# A minibinder on the surface of a DHHA1 domain

The surface covered by this 71-residue minibinder was a largely hydrophobic patch of a DHHA1 domain-containing protein from Bacillales, formed by a helical face and the neighbouring strand and loops. All structures and binding outcomes described here came from computational prediction, and none was measured.

Target sequence: TLGNVLVVYGEGWNTGILGIVASKLVGTYSRPAIVLGIDPVTGIAKGSGRSVDAFHLYQALDKHRDLMTAFGGHPMAAGLTLPAENLTELEAKLQEEASFLSKEDFRPALKREEKINIAD

Starting binder: SEEEEEQFRELAEFARPILRSALNLIRNGKASDEERREFREIEEMLEKATNADEAATVIALIIGLIAKVSQ

Structure prediction before any mutation:
């Protein structure tokens, strides 16, 4: 049911707590997690990502920097800004980057993966 | 502390629209009886939550439930 990477977003979410939510998702589901709020006026998504030891989040995002307006952080934690229209493609690319996770002894429960999209 | 209470309030307010989204999926989808029970348990957990960790746990559980119902 859950993908190899959790990408969760919604309109109007407070950006100040997205890192806390992302960290809790990593702890609960043993998967990298990116949580974003979309500004419905501008169409800009801004959010936070957190990861697991097996997945270098900064490197994965860096490969796809062309999808983002701004991006920064370190291997396990990142901040990112991108047009909301690019979210689907970014998620697809990150799922490709994380495809190896289902083949590791580290069992993050990746077998029935689907993305989560929480929109009002 | 004041920081922890502010985080709790923000996380609790963050949880409400996500919980509403889960409810909408349950009403409009083919949620199982177990998934409906799980929703009610999570809803009760949110009502009882008193700190940021508990609120964040509720948020994570809501997200997992949405993923189950959306299949």
């Amino acid at each position: 049911t859950l993908g190899n990477v959790l990408v969760v977003y919604g309109e109007g979410w407070n950006t100040g707590i997205l890192g806390i939510v992302a960290s809790k998702l990593v702890g609960t589901y043993s998967r990298p997690a990116i949580v974003l709020g979309i500004d419905p006026v501008t169409g800009i998504a801004k959010g936070s990502g957190r990861s697991v030891d097996a997945f270098h989040l900064y490197q994965a995002l860096d490969k796809h920097r062309d999808l983002m307006t701004a991006f920064g952080g370190h291997p396990m934690a990142a901040g990112l800004t991108l047009p909301a229209e690019n979210l689907t493609e970014l998620e697809a690319k990150l799922q490709e980057e994380a495809s190896f996770l289902s083949k590791e002894d580290f069992r993050p429960a990746l077998k029935r993966e689907e993305k989560i999209n929480i929109a009002d | 502390s004041e920081e922890e209470e502010e985080q709790f309030r923000e996380l609790a307010e963050f949880a409400r629209p996500i919980l509403r989204s889960a409810l909408n999926l349950i009403r409009n989808g083919k949620a199982s009886d177990e998934e409906r029970r799980e929703f009610r348990e999570i809803e009760e957990m949110l009502e009882k939550a008193t700190n940021a960790d508990e609120a964040a746990t509720v948020i994570a559980l809501i997200i997992g439930l949405i993923a189950k119902v959306s299949q």

At the start, the binder's first helix lay across target W13, I17, L18, I20 and V21. Its third helix ran from target V21 and K24 past L25, Y29 and V8 to L2. Each round was compared with the incumbent, the best design up to that point.

Round 1. The replacement G64V, in the binder's third helix, was predicted to impair binding. Glycine had made a backbone hydrogen bond to target Y29. Valine touched L2 and Y29 instead, while the binder lost the hydrogen bond from its A60 backbone to Y29 and the contact of its F14 with V21. A side chain here may have kept the helix from sitting close.

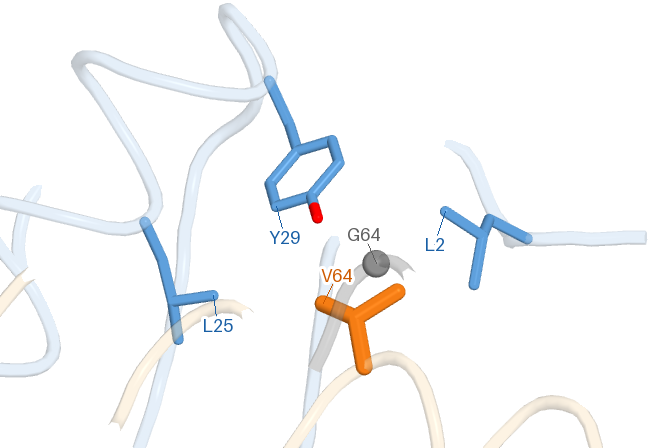
Binder G64V is shown with target L2, L25 and Y29, with the old residue in gray, the new one in orange and the target's residues in blue. Throughout, dashed lines are the polar contacts of just the one model drawn; only those that persist from model to model count as bonds in the text.

Round 2. G64M also impaired predicted binding. Methionine reached target L2, L6 and Y29, but binder A60 again lost its backbone hydrogen bond, and binder I63 left L25. Even a flexible side chain seemed to cost more than it gained, so the incumbent kept its glycine.

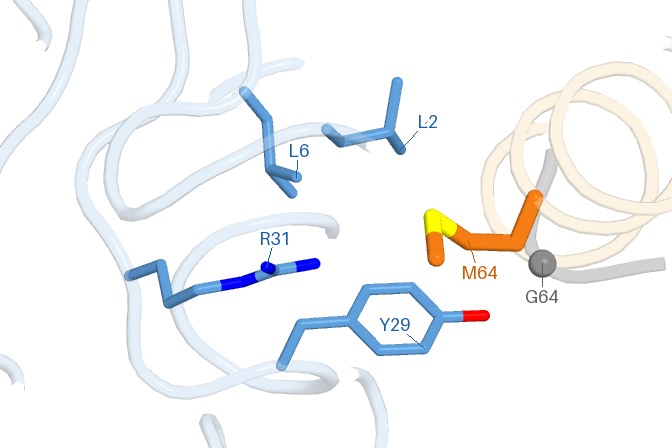
Binder G64M is shown with target L2, L6, Y29 and R31.

Round 3. Together, A67I and K68E were predicted to improve binding, and both were carried forward. Isoleucine met target L2, as alanine had, plausibly covering more of that hydrophobic side chain. Neither lysine nor glutamate at binder position 68 engaged the target consistently. The charge reversal could still have mattered, and the two effects were not separated.

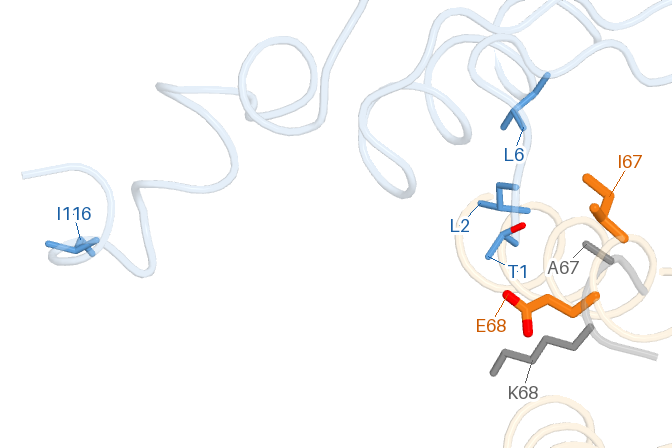
Binder A67I and K68E are shown with target T1, L2, L6 and I116.

Round 4. With I18L, in the first helix, predicted binding improved, giving a new incumbent. Isoleucine had rested against target W13, whereas leucine only grazed it, so the contacts did not explain the gain. Leucine's greater preference for helices was one possibility.

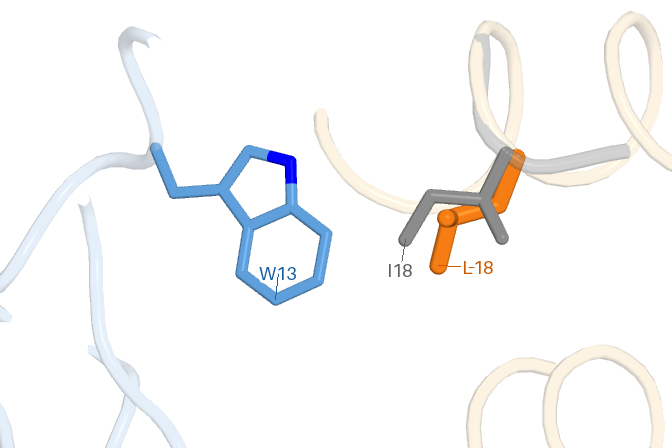
Binder I18L is shown with target W13.

Round 5. A56L with T57D left predicted binding about the same, and neither was kept. Leucine extended alanine's contact with target K24 to I20 and V21, and aspartate turned threonine's hydrogen bond to K24 into a salt bridge. Binder L18 settled against W13, but binder D53 lost its own salt bridge to K24, and A60 left L25. Gains and losses apparently cancelled.

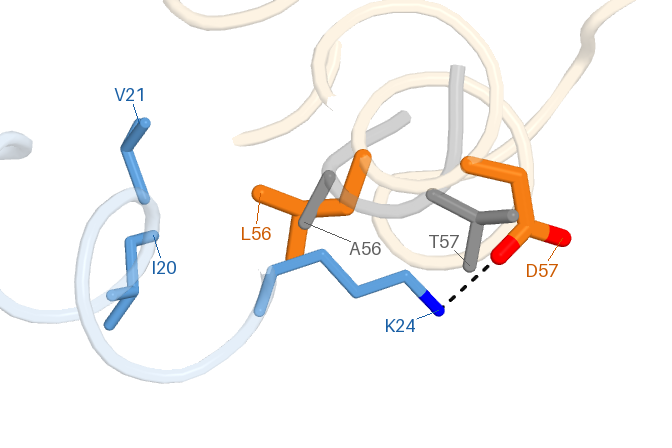
Binder A56L and T57D are shown with target I20, V21 and K24.

Round 6. A60F, I63A and I67A were predicted to impair binding severely. The variant could not be placed reliably, so its contacts were unknown. In the incumbent, A60 had nestled against target K24, L25 and Y29, I63 against V8 and L25, and I67 against L2. Crowding the first site while stripping the others was a plausible cause, though no single replacement could be blamed.

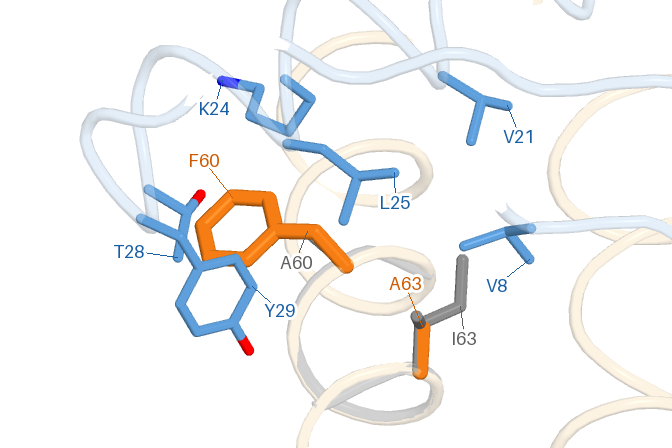
Binder A60F and I63A are shown with target V8, V21, K24, L25, T28 and Y29, with the variant overlaid on the earlier design's pose.

Round 7. D53W, A56Y and I67Y brought a large drop in predicted binding. Tryptophan lay against target K24 but gave up the salt bridge. Binder Y56 spread over I20, V21 and K24, while Y67 reached L2, L6 and V8 and hydrogen-bonded to the G3 backbone. The binder moved, gaining contacts with W13 and I116, but its Q7 and L11 left I20 and its E10 left I17. The bulky rings may have levered the first helix out of place.

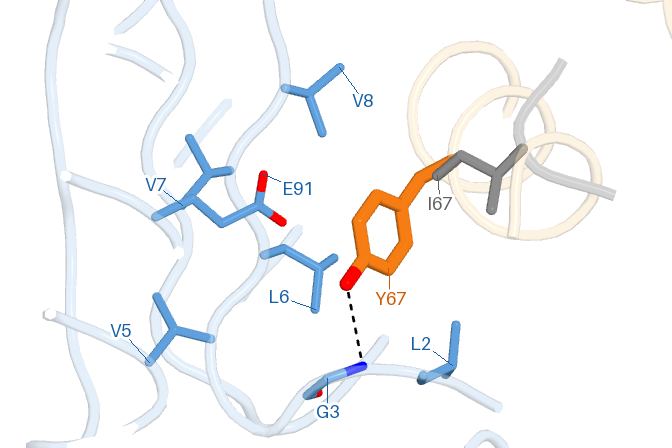
Binder I67Y is shown with target L2, G3, V5, L6, V7, V8 and E91.

Round 8. The combination of E10N, L11Y and Q71H was predicted to impair binding greatly. The shorter asparagine lost glutamate's contact with target I17, although tyrosine preserved leucine's contacts with I17 and I20. Histidine only brushed T1, whose backbone glutamine had hydrogen-bonded. The binder also shifted, and its Q7 left I20. Both ends of the interface appeared to loosen.

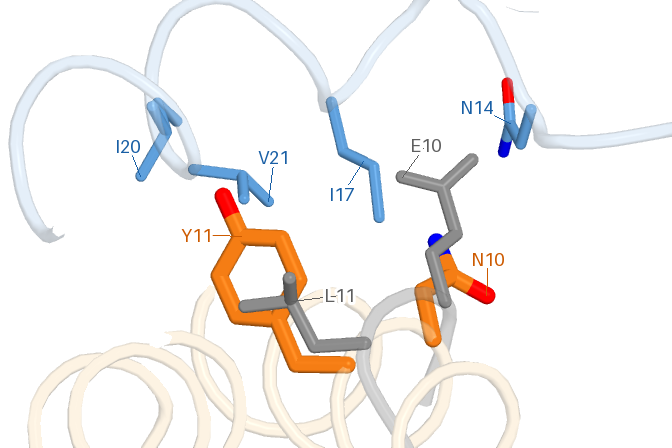
Binder L11Y and E10N are shown with target N14, I17, I20 and V21.

Round 9. F14D with L61F sharply impaired predicted binding, leaving no trustworthy arrangement of the complex. Binder F14 had sat among target W13, I17, L18 and V21, whereas L61 had only skimmed Y29. A short, charged side chain in that hydrophobic hollow was the likelier cause, though it was not tested alone.

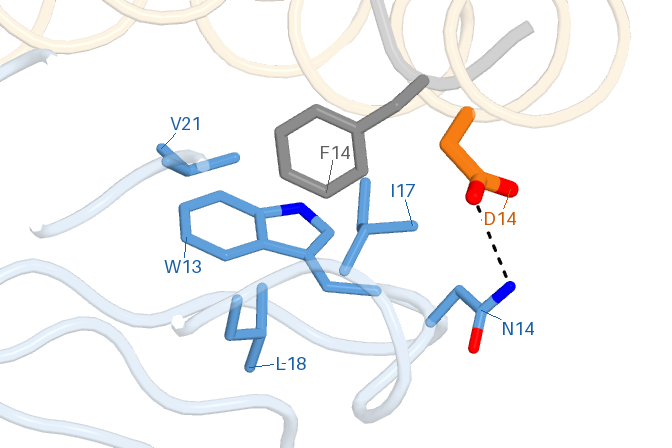
Binder F14D is shown with target W13, N14, I17, L18 and V21.

Round 10. Predicted binding fell steeply with D53E, G64P and Q71N. Glutamate retained the salt bridge to target K24, but asparagine lost glutamine's hold on T1. Proline pressed against Y29, which glycine only grazed in this incumbent, and binder A60 left L25. Proline lacks the amide hydrogen needed within a helix, so distortion may have added to the loss at the terminus.

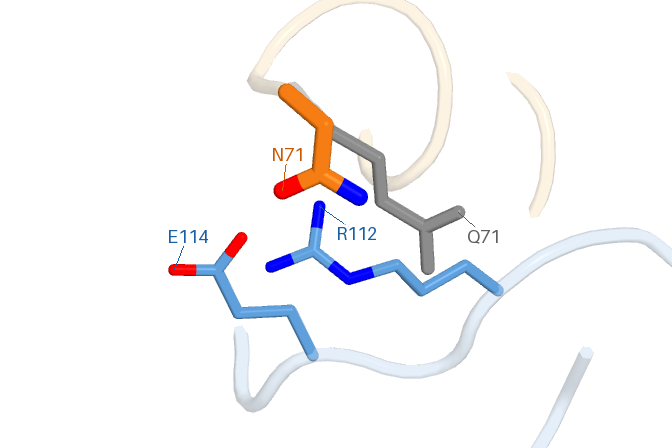
Binder Q71N is shown with target R112 and E114, with the old binder overlaid on the new pose.

Round 11. K30N, I59V and G64A were predicted to impair binding substantially. Binder position 30, in a loop, had no lasting target contact before or after, and valine kept isoleucine's contact with V21. Alanine met Y29, but binder A60 lost its backbone hydrogen bond there, and Q71 no longer lay against T1. Even a methyl group at position 64 may have been too much, although the other replacements could have contributed.

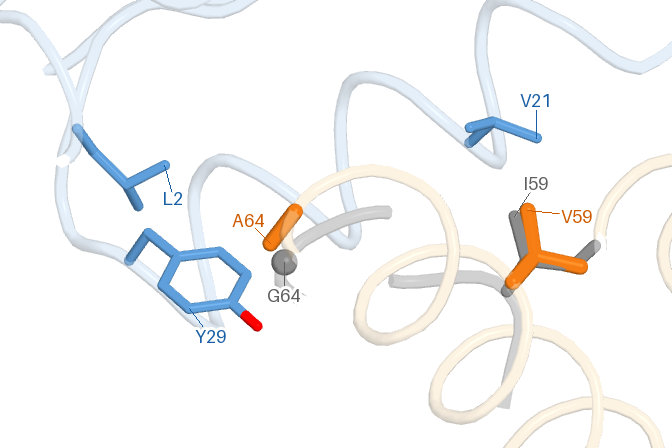
Binder G64A and I59V are shown with target L2, V21 and Y29.

Round 12. F14M, L23R and E68L improved predicted binding, and all entered the incumbent. Methionine preserved phenylalanine's contacts with target W13, I17, L18 and V21, so that hollow evidently did not require a ring. Leucine at position 68 reached T1 and L2, which glutamate had not engaged. Binder position 23 remained outside the interface, and L11 lost touch with I20. Added hydrophobic cover over L2 was an attractive explanation, but the credit could not be divided.

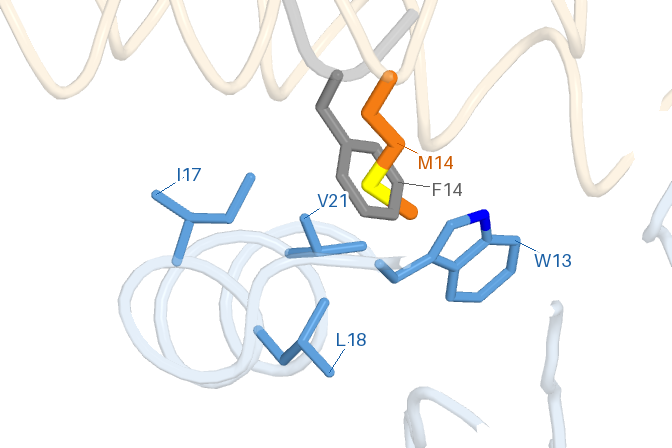
Binder F14M is shown with target W13, I17, L18 and V21.

Round 13. Pairing I63V with G64Y was predicted to impair binding. The shorter valine kept target V8 but lost L25. Tyrosine lay against Y29, where glycine had only brushed Y29 and L2. Binder I66 picked up I116, but L68 came away from T1 and L2, suggesting that the end of the helix had been displaced.

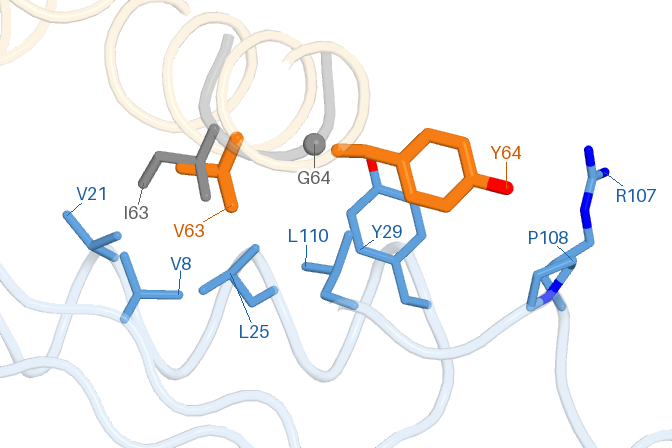
Binder I63V and G64Y are shown with target V8, V21, L25, Y29, R107, P108 and L110.

Round 14. L61R made little difference to predicted binding and was not retained. Leucine had skimmed target T28 and Y29, and arginine skimmed only Y29. This position probably lay far enough toward the rim to accommodate a charge.

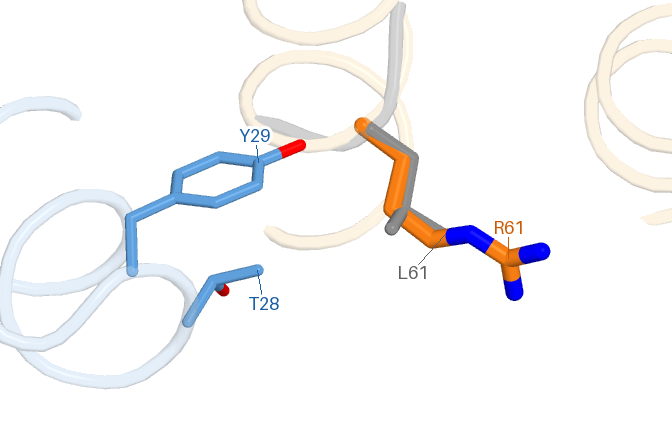
Binder L61R is shown with target T28 and Y29.

Round 15. With E10Q and A56L, predicted binding was essentially unchanged, and the incumbent stood. Glutamine kept the contact with target I17 but lost glutamate's hydrogen bond to N14. Leucine again reached I20 and V21 as well as K24. As the binder shifted, its L11 regained I20, its I59 left V21, and its A60 exchanged K24 and L25 for T28. The larger side chain seemed to redistribute the packing without net benefit.

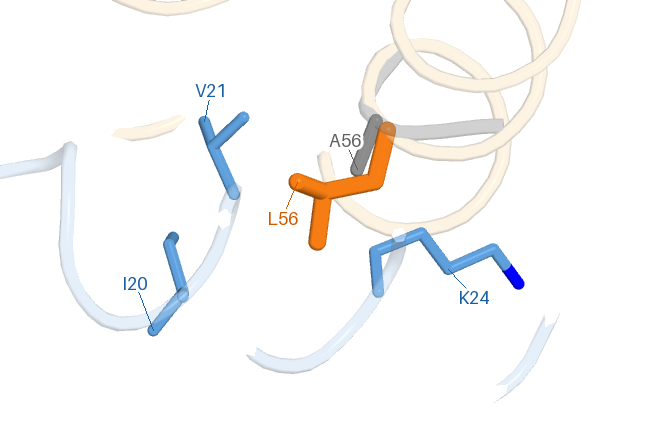
Binder A56L is shown with target I20, V21 and K24, with the old binder overlaid on the new pose.

Round 16. T57D alone was predicted to leave binding much as it was, and was set aside. Aspartate lay against target K24 and formed a salt bridge in place of threonine's hydrogen bond. Binder D53 already paired with that lysine, so another acid may have had little to add.

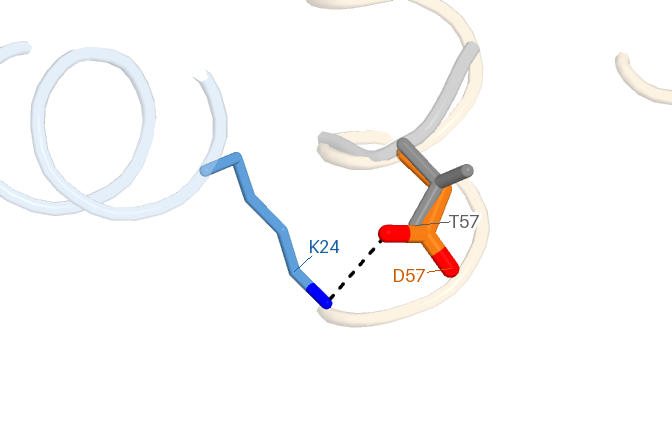
Binder T57D is shown with target K24.

Round 17. E10Q, A56L and G64V together were predicted to impair binding. Glutamine and leucine made the same contacts as in round 15, and binder L11 again reached target I20. Valine lay against L2 and Y29, while binder A60 lost its K24 contact and its backbone hydrogen bond to Y29. Since the first two replacements had been neutral as a pair, the decline pointed to G64V, in agreement with round 1.

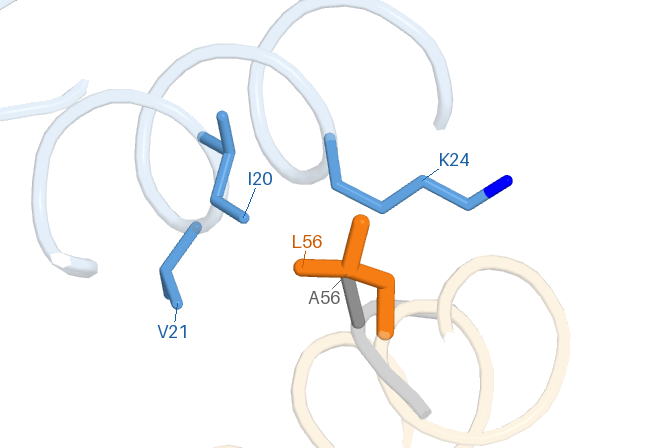
Binder A56L is shown with target I20, V21 and K24.

The best design overall came from round 12. It carried F14M, I18L, L23R, A67I and K68L relative to the start, had a confidently modelled interface, and was predicted to bind far better than the starting design.

Final binder: SEEEEEQFRELAEMARPLLRSARNLIRNGKASDEERREFREIEEMLEKATNADEAATVIALIIGLIILVSQ

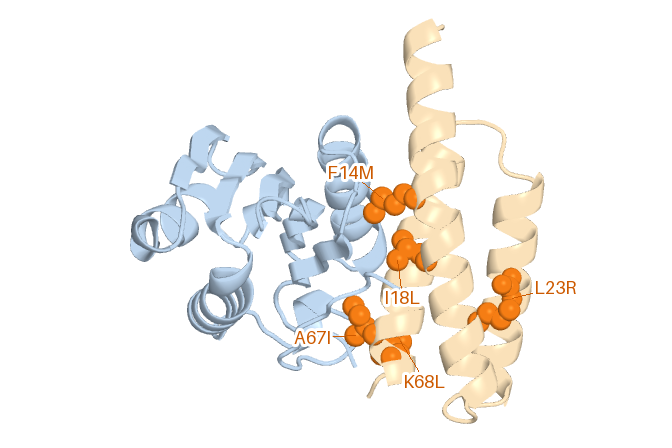
The whole final complex is shown with the target in pale blue, the binder in pale orange and the side chains that differ from the start as orange spheres.

For this target, the predictions favored a hydrophobic core of moderately sized side chains. Binder position 14 suited methionine or phenylalanine against target W13, I17, L18 and V21, supported by L11 on I17 and Q7 on I20. Leucine was preferred to isoleucine at position 18. On the binder's third helix, I59 covered V21, I63 covered V8 and L25, and I67 and L68 covered L2. Polar binder residues served the margins, with D53 and T57 at target K24, E10 at N14 and Q71 at T1.

The predictions also favored a close approach to target Y29, with alanine at binder position 60 and glycine at 64. Every variant that replaced that glycine fared worse. On the less direct evidence of combined replacements, they argued against a charge at position 14, bulky rings along the contact face of the third helix, and shorter side chains at 63 and 71. Leucine at 56, aspartate at 57 and arginine at 61 were tolerated but brought no predicted gain.